# Nanobody mutations at a site on archaeal ribonuclease P protein component 2

The site on archaeal ribonuclease P protein component 2 posed a problem of mixed chemistry. Glutamates and lysines lay side by side on a helical surface, near nonpolar leucines and alanines and a stretch of loop and strand. A binder had to cover this surface while making up for the water it displaced from groups of both charges.

Target sequence: MKNLLPSLRESNRYVAFELISNNKIDSKEVEKGLEKEILGFFGALELAKSSFKLINFKKDKGIIKVNRKYLSKLKAALTLTNNINNKKIMIKSLATSGILKKAKSRL

Starting nanobody (VHH) sequence: QVQLVESGGGLVQPGRSLRLSCAASGYTGTINRMAWYRQAPGKQRELVASIYSAGVISYADSVKGRFTISRDNGKNTVYLQMNSLKPEDTAVYYCNVESTEYWGQGTQVTVSS

All structures and binding outcomes described here were predicted computationally, not measured. Residues were numbered sequentially along each chain, not by an antibody scheme. A script chose the mutations and applied them to the best design so far, which at first was the starting nanobody.

1. In the variant with N32->T in CDR1 and A54->F in CDR2, predicted recognition of the target was poorer than at the start. Binder N32 had hydrogen-bonded to the backbone of target F52 and rested against K53. Binder A54 had contacted target E31, K32 and E35, with a hydrogen bond from its backbone to E35. The variant could not be placed reliably, so its contacts were unknown and neither mutation could be singled out.

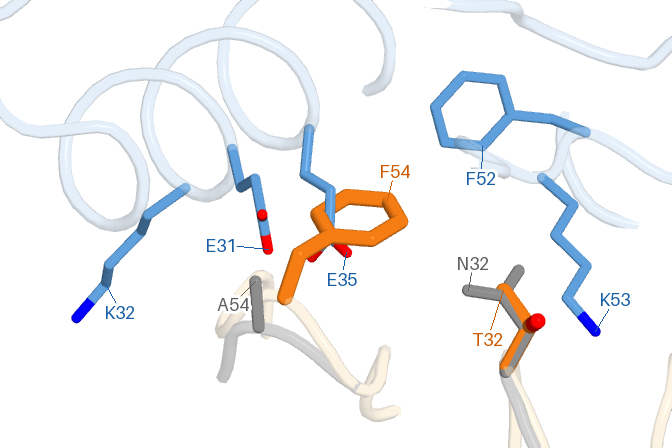
N32->T and A54->F overlaid on the earlier pose near target E31, K32, E35, F52 and K53, with old side chains gray, new ones orange and target residues blue. Throughout, dashed lines are the polar contacts of just the one model drawn; the text follows the consensus of the predictions, so the two can differ.

2. Pairing A54->F with T100->L in CDR3 was a probable impairment of predicted binding. Binder T100 had made no lasting contact with the target, whereas A54 had sat against the charged helix. Both mutations added nonpolar bulk, but no dependable complex emerged to show where it went. The starting design was kept.

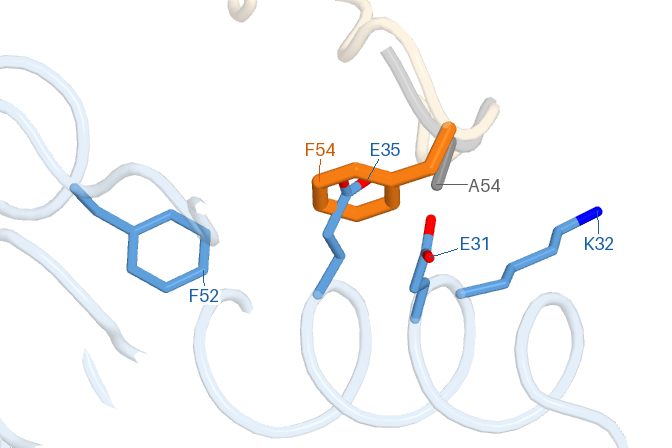
A54->F overlaid on the earlier pose, with target E31, K32, E35 and F52.

3. Adding V56->I and S58->D to CDR2 was predicted to weaken binding. Binder V56 had lain against target K32, E35 and K36, while binder S58 had grazed target L39 and A44. The new arrangement was uncertain. A carboxylate beside those two nonpolar residues may have been costly, as may the extra carbon of isoleucine.

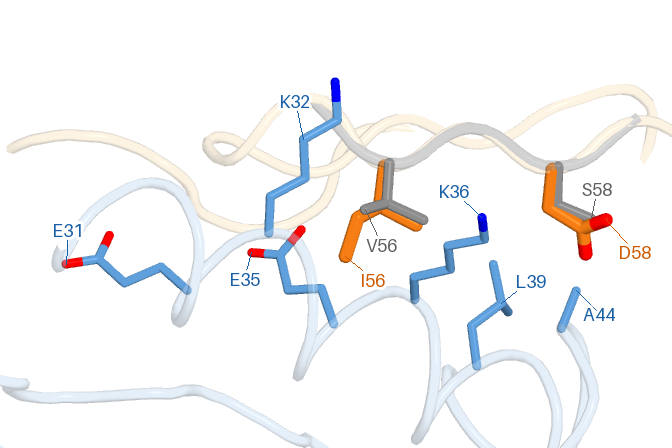
V56->I and S58->D overlaid on the earlier pose, with target K32, E35, K36, L39 and A44.

4. With N32->L in CDR1 and Y52->M in CDR2, the binder was expected to bind less tightly. Leucine had no side-chain group to replace the asparagine's hydrogen bond to target F52, and methionine lacked the ring of the tyrosine that had leaned on target E35 and L47. Either loss could have mattered, but the variant's position was too uncertain to tell.

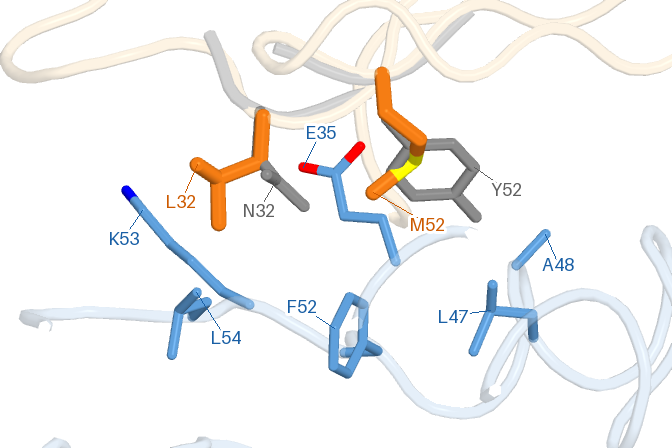
N32->L and Y52->M overlaid on the earlier pose, with target E35, L47, F52 and K53.

5. The CDR2 mutations I57->V and S58->N likely made the nanobody a looser binder, as modelled. Both original residues had only brushed target L39, with the serine also reaching A44. No reliable binding mode was found, and such marginal contacts did not explain the decline.

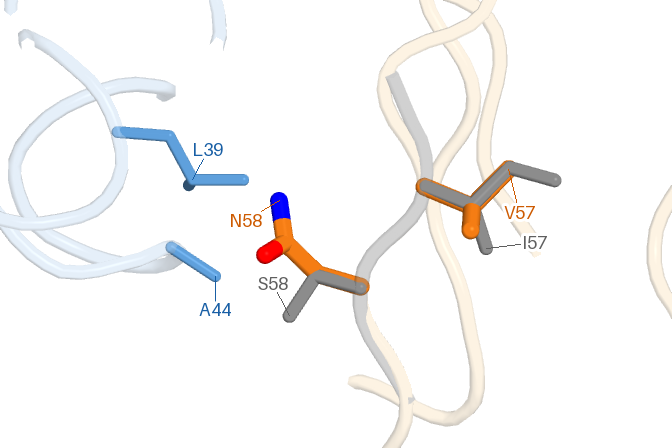
I57->V and S58->N overlaid on the earlier pose, with target L39 and A44.

6. In the N32->E and A54->E variant, computed recognition was poorer than in the starting design. Its contacts could not be established. Judging from the old ones, glutamate at binder position 54 may have been repelled by target E31 and E35, while glutamate at position 32 lacked the amide that had bonded to the target backbone.

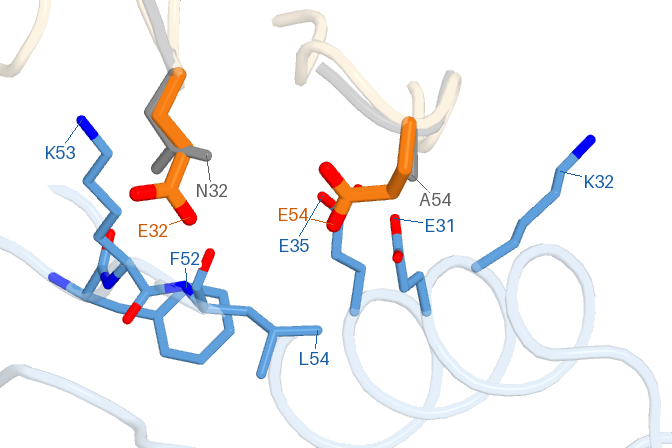
N32->E and A54->E overlaid on the earlier pose, with target E31, E35, F52 and K53.

7. The predicted effect of N32->K with V56->H was a probable impairment. The first mutation put a positive charge where the binder had touched target K53, and the second put a ring where valine had met target K32, E35 and K36. Repulsion and crowding were both plausible, although no trustworthy structure was available to check either.

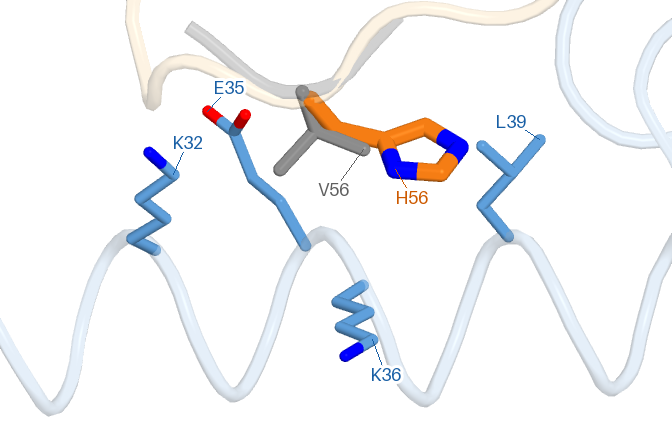
V56->H overlaid on the earlier pose, with target K32, E35, K36 and L39.

8. Adding V56->I together with S99->G in CDR3 was expected to make binding weaker. Binder S99 had lightly touched target A48 and S51. Glycine removed its hydroxyl and may have loosened the loop, while isoleucine enlarged a side chain facing the charged helix. The resulting contacts were undetermined, and the starting design remained the best design so far.

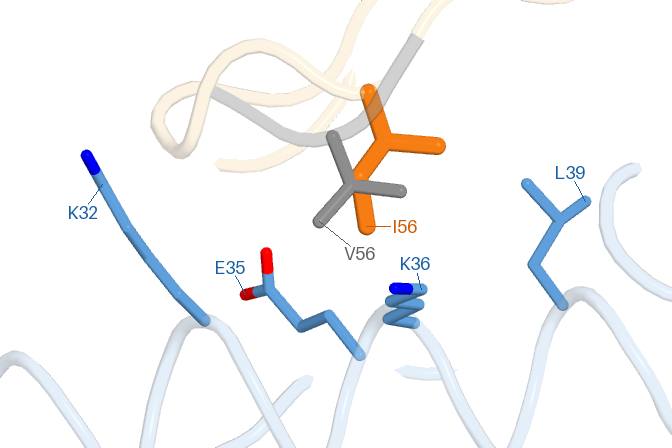
V56->I with target K32, E35, K36 and L39.

9. With R33->F in CDR1 and S53->H in CDR2, the binder was expected to bind far more tightly. Binder F33 rested on target A48, as the arginine had, and binder H53 only grazed target E35, as the serine had. These contacts therefore did not explain the large gain. An uncharged ring may have suited the alanine's methyl group better than arginine did, but neither mutation was tested alone. Both were carried forward.

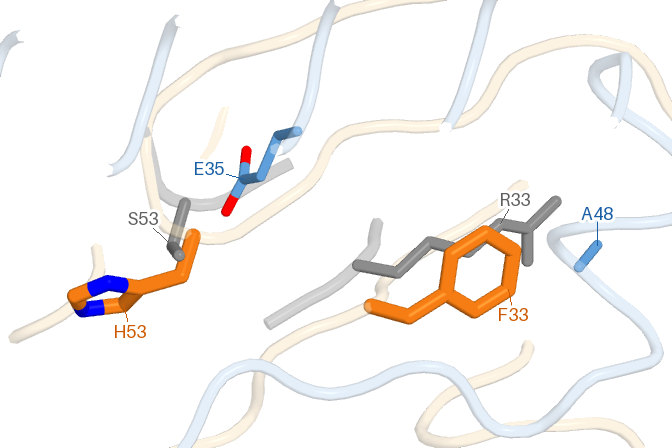
R33->F and S53->H with target E35 and A48.

10. A54->K alone likely made a far looser binder than the best design so far, according to the prediction. Binder A54 had fitted against target E31 and K32, with its backbone bonded to E35, whereas the lysine variant had no well-defined placement. Nearby glutamates were evidently not enough to favor lysine, perhaps because target K32 repelled it or because its charge was costly to bury.

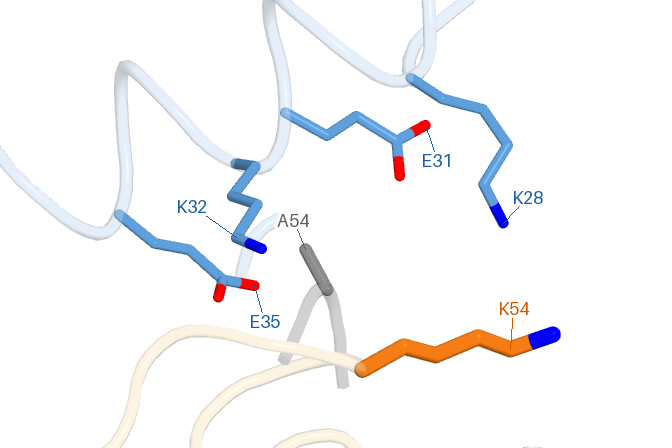
A54->K overlaid on the earlier pose, with target K28, E31, K32 and E35.

11. In the variant combining V56->Y with E101->K in CDR3, predicted recognition was far poorer. Binder E101 had had no consistent target partner, while V56 had sat against target K32, E35 and K36. Tyrosine may have been too large there, but without a reliable complex an indirect effect of the charge reversal could not be excluded.

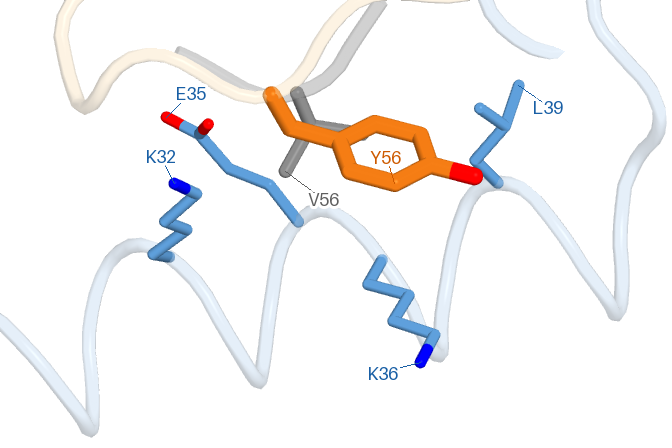
V56->Y with target K32, E35, K36 and L39.

12. N32->I with G55->Y in CDR2 was computed to be a probable impairment, and a large one. Isoleucine could not keep the side-chain hydrogen bond to target F52. Binder G55 had only skimmed target E35, but glycine can adopt backbone angles that strain other residues, so tyrosine may have distorted the loop. The new contacts were unresolved.

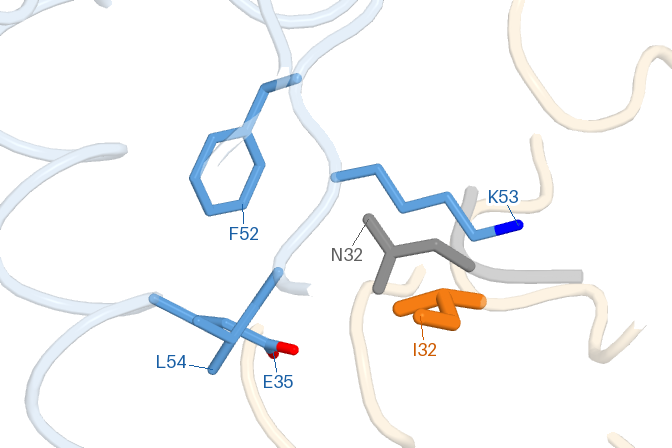
N32->I overlaid on the earlier pose, with target E35, F52, K53 and L54.

13. Adding S58->D and E101->Y was predicted to make binding far weaker. As in variant 3, aspartate replaced a serine at the fringe of target L39 and A44, and the binder could not be positioned with confidence. This was consistent with a penalty for charge near nonpolar residues, although the aspartate had a partner mutation both times, here at a position without stable target contact.

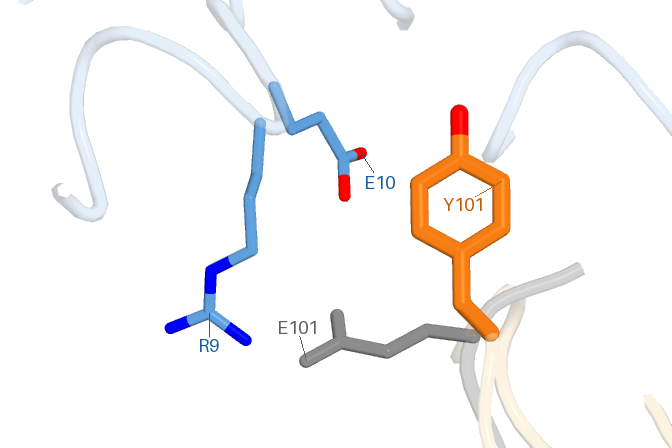
E101->Y overlaid on the earlier pose, with target R9 and E10.

14. With G55->Y and S99->T, the binder was expected to bind much less tightly. In the best design so far, binder S99 lay against target S51, where the added methyl of threonine might not have fitted. Losing the glycine beside target E35, as in variant 12, was another possible cause. The modelled complex was too uncertain to separate them.

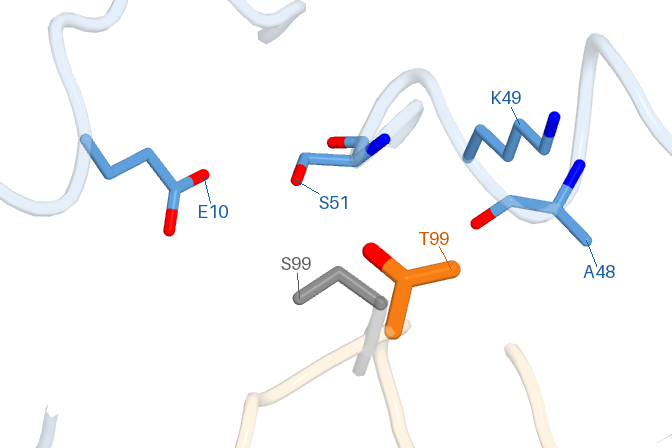
S99->T overlaid on the earlier pose, with target E10, A48, K49 and S51.

15. Y27->H in CDR1 and V56->I likely made a much looser binder, as modelled. Binder Y27 had hydrogen-bonded to target K53, which the shorter histidine may have failed to reach. Isoleucine at binder position 56 again appeared in a variant with no settled binding mode, which suggested, without proving, that added bulk against the helix was unfavorable.

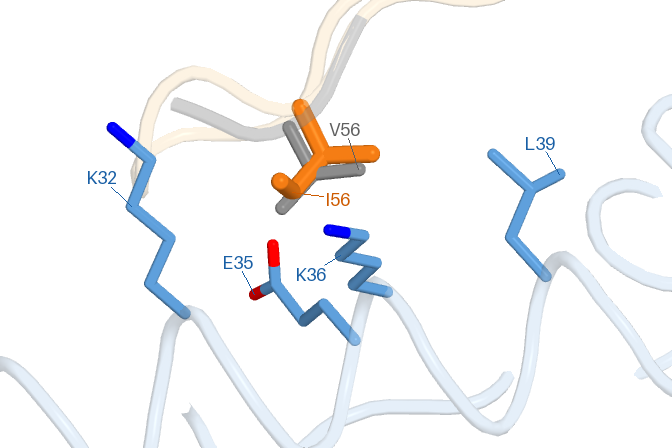
V56->I with target K32, E35, K36 and L39.

16. In the V56->S variant, predicted recognition improved over the best design so far. Valine had lain against target K32, E35 and K36 without hydrogen bonding. Serine kept only the E35 contact, but bonded to that residue through both its hydroxyl and its backbone. The backbone of binder G55 also gained a bond to E35, while binder A54 lost contact with target E31. The small polar side chain apparently let the loop settle around the carboxylate, outweighing the lost packing. The mutation was carried forward.

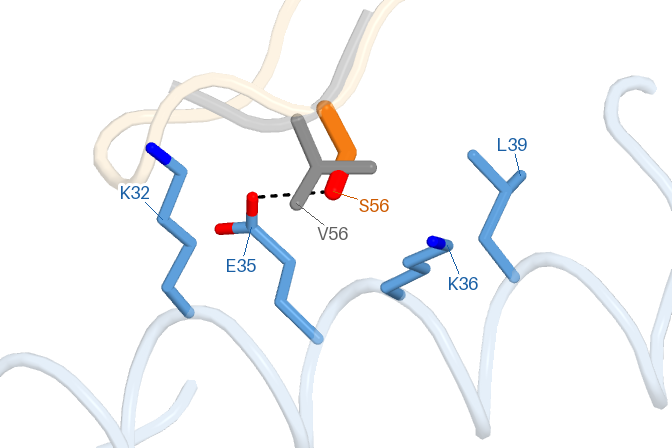
V56->S with target K32, E35, K36 and L39.

17. H53->R with A54->F was a probable improvement in predicted binding. Binder H53 had scarcely reached target E35, whereas R53 bonded to it through the binder backbone, with no salt bridge evident. Binder F54 kept the alanine's contacts with target K32 and E35, including the backbone bond, and extended to target E31 and L54. The extra bond, the broader packing or both may have helped. A54->F had fared worse in variants 1 and 2, so its value may have depended on the accompanying residues. Both mutations were kept.

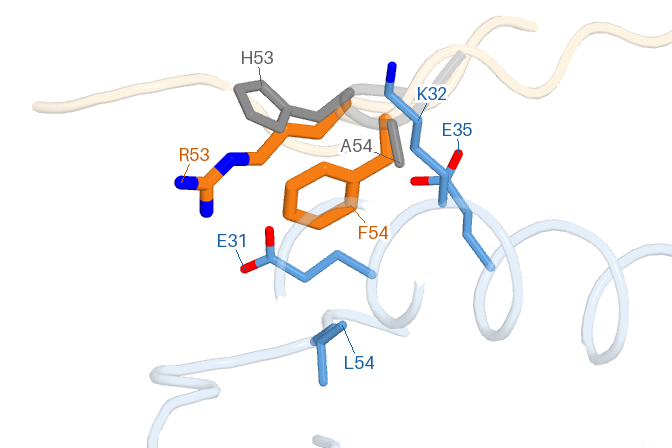
H53->R and A54->F with target E31, K32, E35 and L54.

18. Adding Y52->F in CDR2 and E98->R in CDR3 was expected to make binding far weaker. Binder Y52 had by now nestled against target E35, L47 and F52 and hydrogen-bonded to the backbone of target L47 and A48. Phenylalanine lacked the hydroxyl for those bonds. Binder E98 had lightly touched target K53, which arginine might have repelled. No dependable structure distinguished these explanations, and neither mutation was kept.

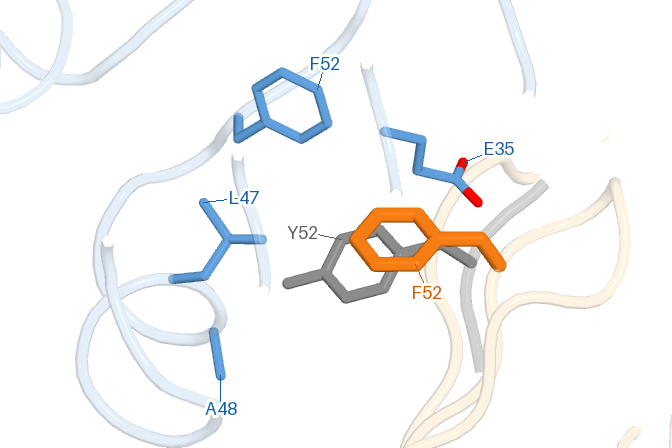
Y52->F overlaid on the earlier pose, with target E35, L47, A48 and F52.

The best design overall was variant 17, which differed from the start by R33->F, S53->R, A54->F and V56->S. It was predicted to bind far better than the starting nanobody, and its interface was modelled with confidence.

Final sequence: QVQLVESGGGLVQPGRSLRLSCAASGYTGTINFMAWYRQAPGKQRELVASIYRFGSISYADSVKGRFTISRDNGKNTVYLQMNSLKPEDTAVYYCNVESTEYWGQGTQVTVSS

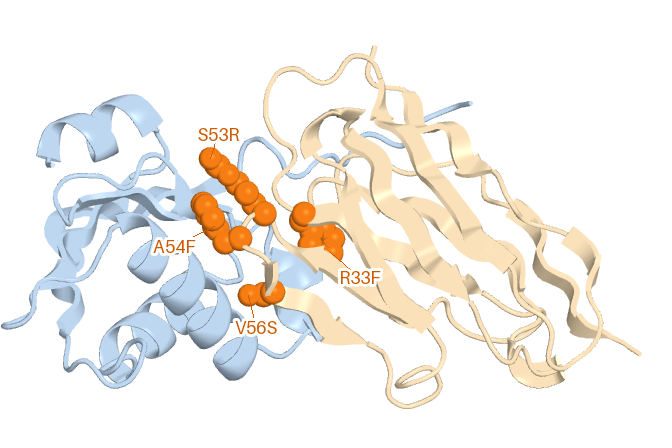
The whole final complex, with the target pale blue, the binder pale orange and side chains that differ from the start as orange spheres.

The predictions favored a CDR2 loop that surrounded target E35 with hydrogen bonds, drawn from the backbone of binder positions 53 to 56 and the hydroxyl of S56. A small polar residue at position 56 was the only gain isolated by a single mutation. Phenylalanine at 54, spanning the helix and reaching target L54, was favored together with arginine at 53. Phenylalanine at 33, against target A48, belonged to the pair that gave the largest predicted gain.

Elsewhere, the favored design used neutral polar side chains to hold the target's backbone: binder N32 bonded to target F52, binder Y52 to target L47 and A48, and binder S99 to target A48 and S51. The binder's framework L47, never mutated, supplied nonpolar contact with target A44 and L45.

The predictions argued most directly against lysine at binder position 54. On the weaker evidence of paired mutations, they also disfavored glutamate at 54, side chains larger than valine at 56, aspartate or asparagine at 58, and replacement of binder Y27, N32, Y52, G55 or S99. Overall, they favored meeting this charged site with neutral hydrogen-bonding groups flanked by aromatic packing.